Designing a nanobody against a Yx(FWY)xxD lipoprotein

A proline sits in a loop just past a short, alanine-rich helix, offering a binder a small nonpolar ring to lean on. It belongs to the target, a lipoprotein with a Yx(FWY)xxD motif from Pseudomonadota. All structures and binding effects described here are computed, and none has been measured.

Target sequence: MGSVILLMSCASYSGSGGNSGAILTDDQGMTLYTFDRDPAEQSACNGTCAAKWPPYLRGSEDRTADGLSLIKRDDGTEQWAINGKALYRWAADTKPGDRTGDNVGGVWHVVPLDGDSSIKAY

Starting nanobody: QVQLQESGGGLVQPGGSLRLSCAASGTIFKINDMGWYRQAPGKERELVASIGSDGDTYYAESVEGRFTISRDNVKNTLYLQMNSLKPEDTAMYYCRDFNYNSWGQGTQVTVSS

A model of the two together, with the target as the first chain:
């Protein structure tokens, strides 16, 4: 089982061709990141941080089937999270497949998928 | 779902100013996180400035101090005030909504002597 129950998340397998370097993206293939300084179930990235790393907010996508959960930001908006870790975009990424935010400052990271993913990797 | 339309580009002399606008349309209770990008011929599209829904901003180093991003959440409009323009600012400028992964069609800015 590649999916632990929390687990419908990155542990879900992708049918997109076995990309062994697959990482968590949105439905258009834009890379999503975690921030090491975030507490569990919370975001510490606000203000200018969030302008550079826009939070992956609840929108028209429903990612609960992918094992993502929602956390509440200080302003009341809802942000997607995986395994309790809030997810962000990187403003410098401009197209699907960009992962230029990986390891920025040593604290921003892509989310590797373990080969069991309903989440598309681009 | 959101559609974005840029305007305000044009031809200016070095040292001049322009103000770009990006009108967002569709059913939006608030403007999400937004950004301005630019692409010069033969170059990759690059971030110019971004702004959160709360109004906090970030600028690329090449434009900081010269450009100002702002938003009007009542009008659902994003702005880029560009002052002290230089020839290297010549590019197609694009508006982006991060939450919908939406881009406008662009507005051309040309800075030439």
């Amino acid at each position: 089982m590649g999916s632990v129950i929390l687990l419908m998340s990155c542990a879900s397998y992708s049918g997109s061709g076995g990309n062994s370097g697959a990482i968590l993206t949105d439905d258009q293939g834009m890379t999503l990141y975690t921030f090491d300084r975030d507490p569990a179930e919370q975001s510490a990235c606000n203000g200018t941080c969030a302008a550079k790393w826009p939070p992956y907010l609840r929108g028209s996508e429903d990612r609960t089937a992918d094992g993502l959960s929602l956390i509440k930001r200080d302003d009341g908006t809802e942000q997607w999270a995986i395994n309790g870790k809030a997810l962000y975009r990187w403003a410098a990424d401009t197209k699907p497949g960009d992962r230029t935010g990986d390891n920025v400052g040593g604290v921003w990271h892509v989310v590797p998928l373990d080969g069991d993913s309903s989440i598309k990797a681009y | 779902q959101v559609q974005l339309q840029e305007s305000g580009g044009g031809l200016v002399q070095p040292g001049g100013s322009l103000r770009l606008s990006c009108a967002a349309s569709g059913t939006i209770f608030k403007i999400n996180d937004m950004g301005w990008y630019r692409q010069a011929p033969g170059k990759e599209r690059e971030l110019v400035a971004s702004i959160g829904s709360d109004g906090d901003t970030y600028y690329a180093e090449s434009v900081e101090g010269r450009f100002t991003i702002s938003r009007d959440n009542v009008k659902n409009t994003l702005y880029l005030q560009m002052n002290s323009l230089k020839p290297e600012d010549t590019a197609m400028y694009y508006c982006r909504d991060f939450n919908y992964n939406s881009w406008g069609q662009g507005t051309q800015v040309t800075v030439s002597s």

Residues are numbered sequentially along each chain, without an antibody numbering scheme. The proline is target P54, and the site extends to the loops around target Q28 and A91. Each variant is built on, and compared with, the best design so far, called the baseline. Substitutions are always in the binder.

1. What happens with S50N and T57N in CDR2, where S50 hydrogen-bonds to the backbone of target A51 and the backbone of T57 bonds to target T48? The pair is computed to be favorable and enters the baseline. N50 keeps the bond to A51, while N57 only grazes T48 and A51. These contacts do not explain the gain, and neither substitution can take sole credit.

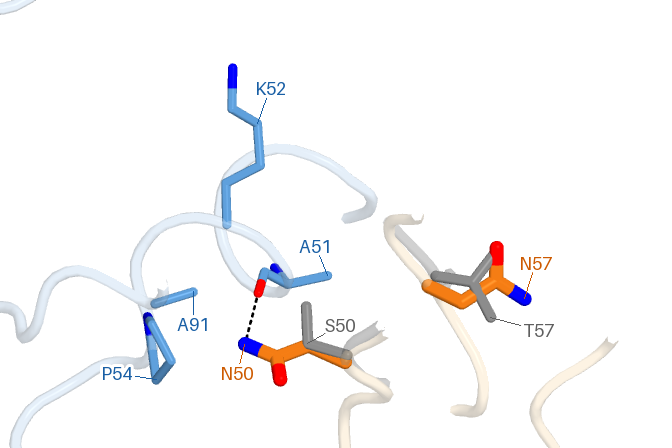
S50N and T57N near target A51, K52, P54 and A91, with old side chains gray, new ones orange and target residues blue. Throughout, dashed lines are the polar contacts of just the one model drawn; some don't hold up in repeat predictions, and the text doesn't count them.

2. How do Y58R and F98Y fare together? In CDR2, Y58 rests on target A51 and K52; in CDR3, F98 lies against target P54, R89 and A91 and bonds to R89 through the backbone. The variant is computed to be strongly unfavorable. It has no reliable pose, so the cause is unresolved.

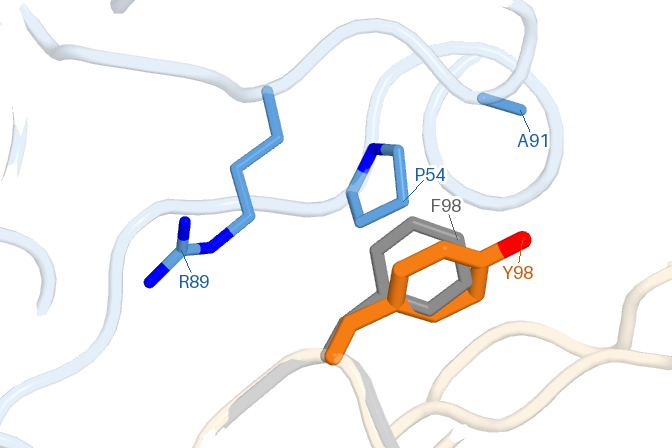
F98Y, laid onto the baseline pose, with target P54, R89 and A91.

3. What about F98Y alone, adding a hydroxyl to the ring beside target P54, R89 and A91? This too is computed to be very unfavorable. Y98 keeps those contacts and new ones form with target L57 and D75, but binder E44 loses its salt bridge to target K95 and binder Y58 leaves A51. The hydroxyl may fit poorly enough to shift the whole nanobody.

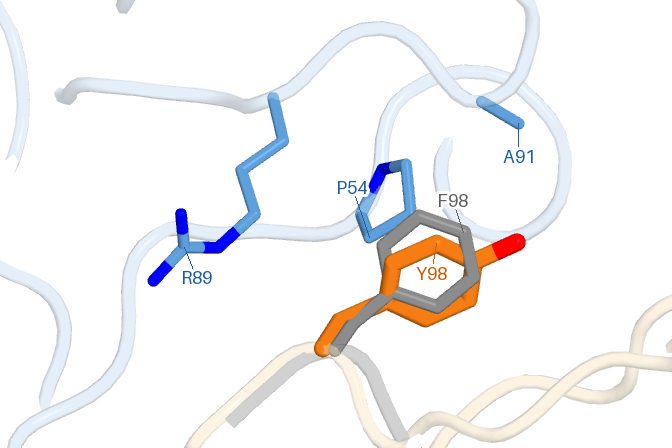
F98Y with target P54, R89 and A91.

4. What follows from N57T and Y58E, which restore threonine beside target T48 and replace the ring on target A51 and K52 with an acid? The change is computed to be unfavorable by a wide margin. No dependable pose emerges; lost ring packing is a plausible, but unisolated, cause.

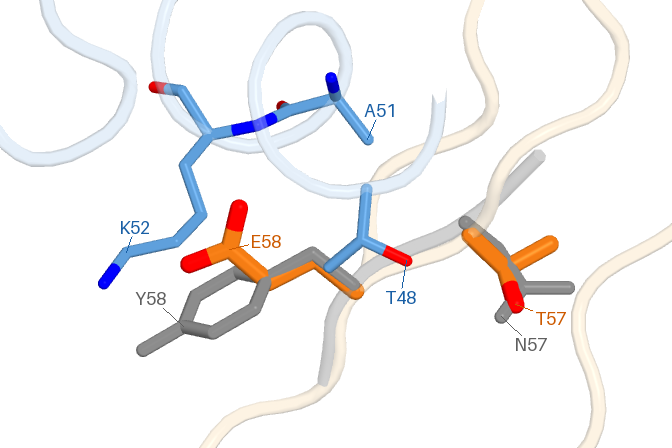
Y58E and N57T, laid onto the baseline pose, with target T48, A51 and K52.

5. Does anything change with D56N and N99Y? D56 in CDR2 touches target G47, and N99 in CDR3 skims target L57, S60 and R89. The result is computed to be about neutral, so the baseline stays. N56 still touches G47, while Y99 bonds to the backbone of target R58 and rests on G59. Added contacts need not improve predicted binding.

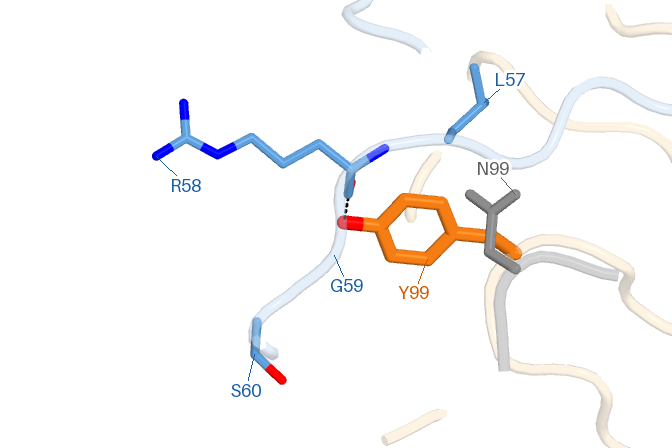
N99Y with target L57, R58, G59 and S60.

6. What does N101D do to the CDR3 amide that touches and hydrogen-bonds to target Q28? It is computed to be sharply unfavorable. The bond disappears and D101 sits close to target D26. Since the side chain's shape hardly changes, repulsion between the acids and the loss of a hydrogen-bond donor are likely causes.

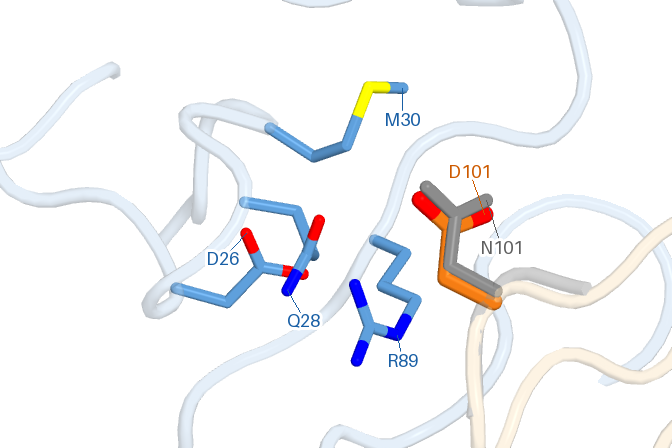
N101D with target D26, Q28, M30 and R89.

7. How does CDR3 respond to R96K and Y100F? R96 hydrogen-bonds to the backbone of target D93, while Y100 rests on target S60 and bonds through its own backbone to target Q28. Together they are computed to be highly unfavorable. K96 only brushes target M30 and D93, and F100 barely reaches Q28. Lysine is shorter than arginine and phenylalanine lacks the hydroxyl, so either could contribute.

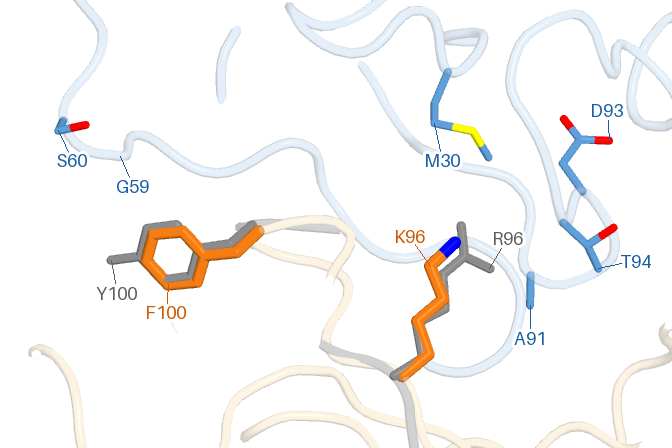
R96K and Y100F with target M30, G59, S60, A91, D93 and T94.

8. What if F98D puts an acid in place of the ring against target P54, R89 and A91? The effect is computed to be large and unfavorable, with no trustworthy pose. Aspartate could in principle pair with R89, but it probably cannot replace the nonpolar cover over the proline and alanine.

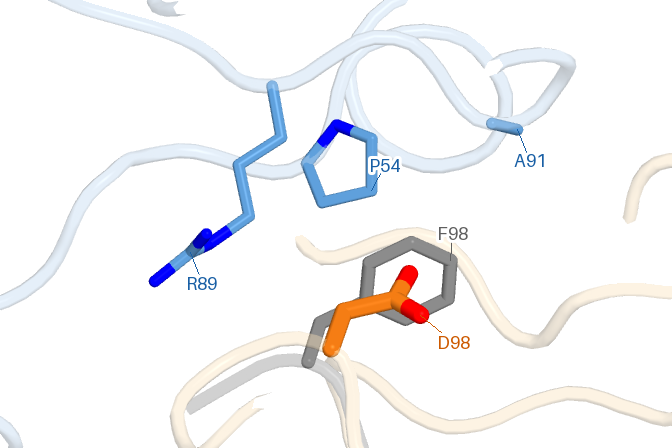
F98D, laid onto the baseline pose, with target P54, R89 and A91.

9. Can Y100L stand in for the tyrosine that meets target Q28 and S60? It is computed to be unfavorable, though less severely. L100 loses both the S60 contact and the backbone bond to Q28, much as F100 did. The tyrosine side chain may help hold this stretch of CDR3 in position.

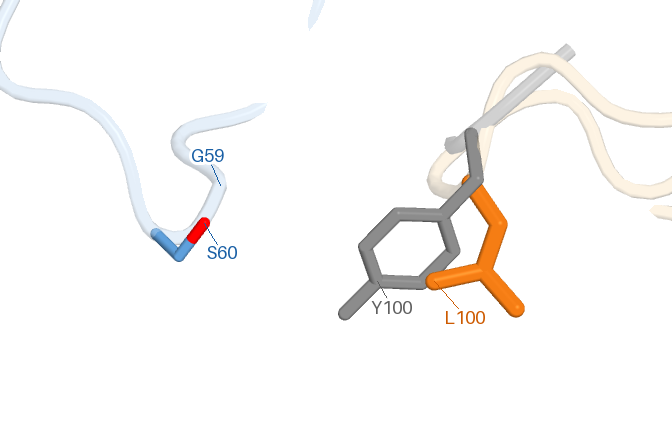
Y100L with target G59 and S60.

10. What does Y58E do by itself, replacing the ring on target A51 and K52? The substitution is computed to be strongly unfavorable. E58 forms a salt bridge with K52 but leaves A51; binder N50 also loses its bond to A51, and binder L47 its contact with target A91. An exposed charge pair seems a poor trade for the ring's broad packing.

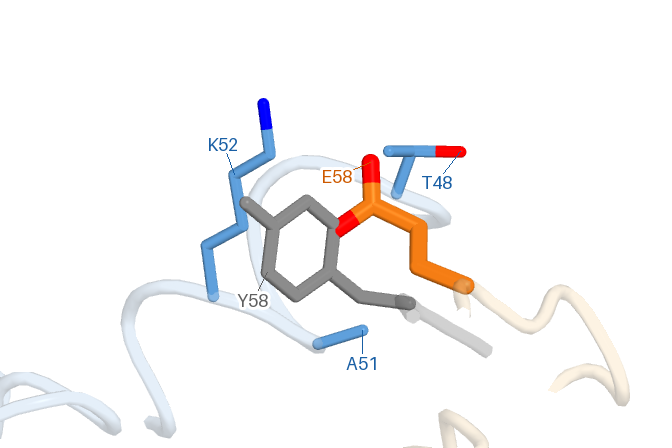
Y58E with target T48, A51 and K52.

11. How do D56H and N101R work out, given that D56 touches target G47 and N101 bonds to target Q28? The combination is computed to be unfavorable. H56 stays on G47. R101 forms salt bridges with target D27 and E61 and bonds to S60, but it approaches the positive target R89, and binder Y100 loses its bond to Q28. Those costs may outweigh the new pairings.

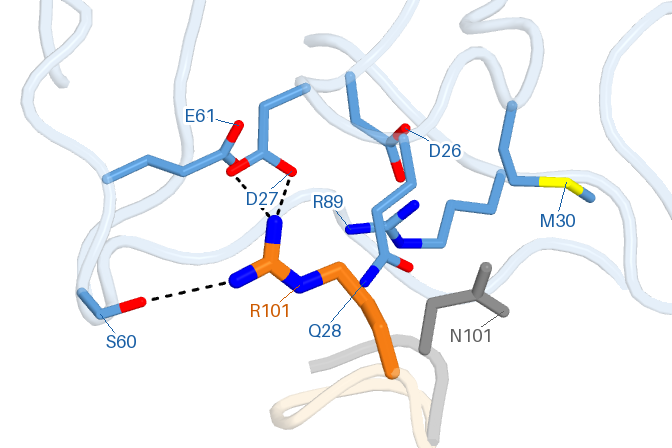
N101R with target D26, D27, Q28, M30, S60, E61 and R89.

12. What comes of D56E and Y58R, lengthening the acid on target G47 and replacing the ring on target A51 and K52? This variant is computed to be heavily unfavorable, and its pose is uncertain. Arginine beside K52 could add repulsion to lost packing, although its effect is not isolated.

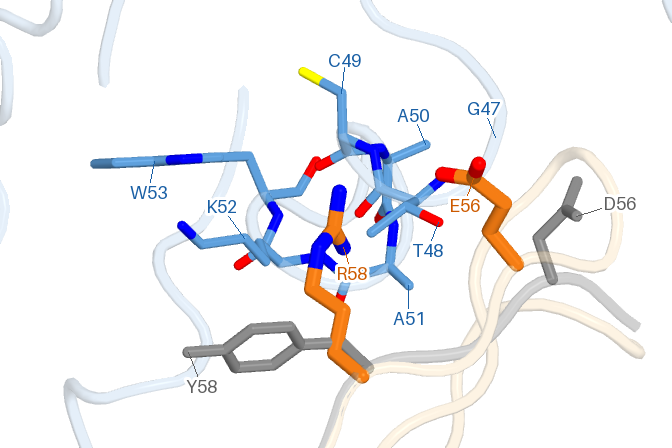
Y58R and D56E, laid onto the baseline pose, with target G47 through W53.

13. What is the effect of D33S and Y100F? D33 in CDR1 touches target P54, and Y100 meets target Q28 and S60. The pair is computed to be very unfavorable. With no reliable pose, the cost of a smaller residue at 33 cannot be separated from that of the missing hydroxyl at 100.

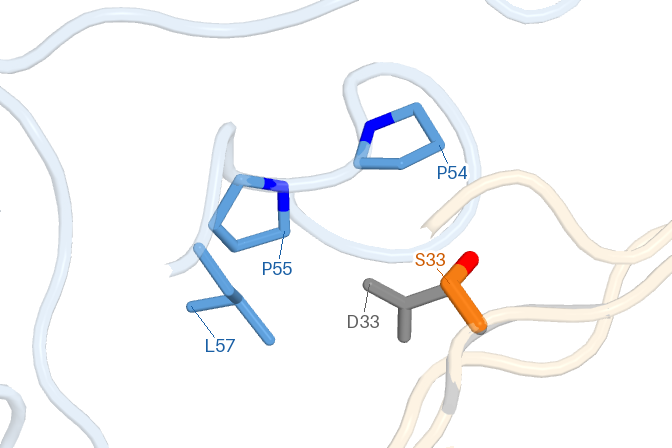
D33S, laid onto the baseline pose, with target P54, P55 and L57.

14. How does N101R behave alone, replacing the amide bonded to target Q28? It is computed to be strongly unfavorable. Despite salt bridges to target D26, D27 and E61, R101 again lies near target R89, and binder Y100 again loses its Q28 bond. Arginine's charge and bulk probably disturb this corner. The contacts do not explain why the loss was milder alongside D56H.

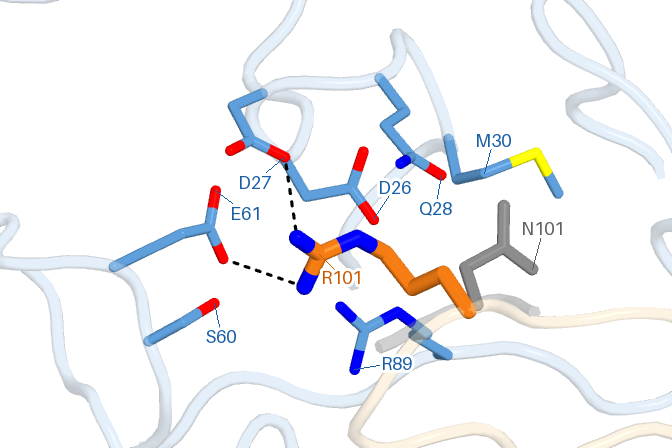
N101R with target D26, D27, Q28, M30, S60, E61 and R89.

15. And Y58D, a short acid in place of the ring on target A51 and K52? Again the outcome is computed to be steeply unfavorable. No convincing pose is found. As with glutamate, the likely problem is the missing aromatic surface against the helix.

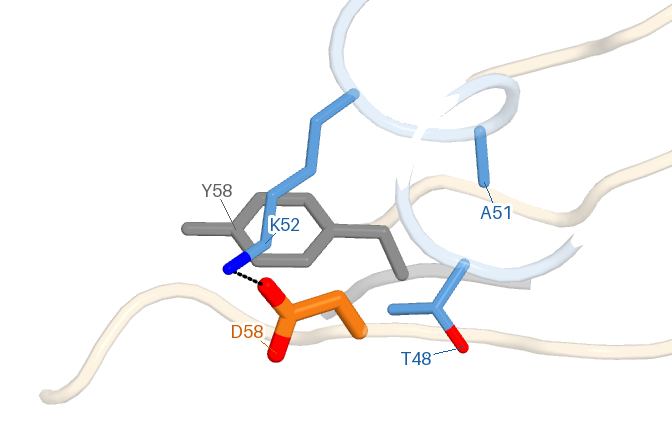
Y58D, laid onto the baseline pose, with target T48, A51 and K52.

16. What happens when D33F replaces the CDR1 acid on target P54 with a ring? It is computed to be favorable and joins the baseline. F33 spreads across target A50, A51, P54 and P55. Alanines and prolines have no charge to offer an aspartate, so a broad hydrophobic side chain probably suits them better.

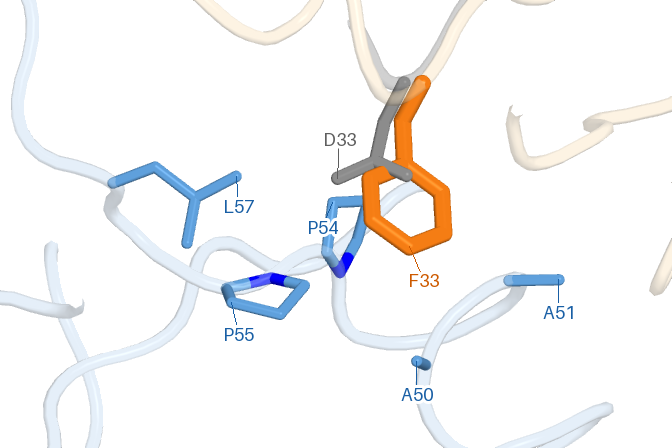
D33F with target A50, A51, P54, P55 and L57.

The best design overall carries D33F, S50N and T57N. It is computed to be far more favorable than the start, and its interface is predicted with confidence.

Final nanobody: QVQLQESGGGLVQPGGSLRLSCAASGTIFKINFMGWYRQAPGKERELVANIGSDGDNYYAESVEGRFTISRDNVKNTLYLQMNSLKPEDTAMYYCRDFNYNSWGQGTQVTVSS

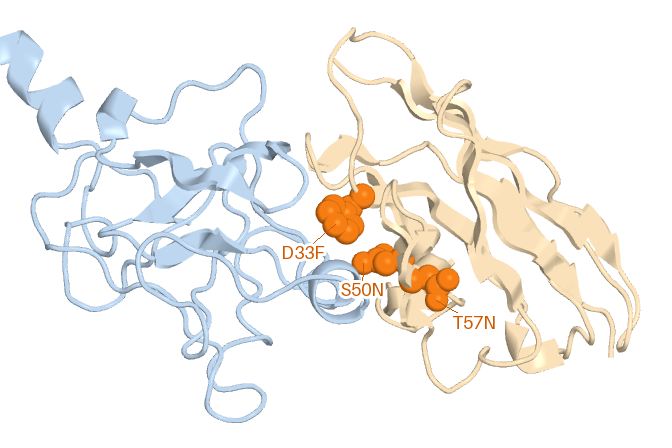
The whole final complex, with the target pale blue, the binder pale orange and the side chains that differ from the start as orange spheres.

The predictions favor a binder that covers this target's alanines and prolines with aromatic rings: F33 over A50, A51, P54 and P55, Y58 along A51 and K52, and F98 against P54, R89 and A91. Acids at 58 or 98 are disfavored, as is an added hydroxyl at 98.

Around those rings, the predictions favor keeping the hydrogen bonds from binder N50 to target A51, binder R96 to target D93, and binder Y100 and N101 to target Q28, although N50 is only tested together with N57, and R96 only changed alongside Y100. Framework residues Y37, E44, L47 and W103 meet target A91, T94 and K95, but are never varied.

Position 101, near both target D26 and R89, is predicted to prefer its neutral amide to either charge tried. Above all, the predictions argue against giving up a well-seated ring or an existing hydrogen bond to gain a salt bridge.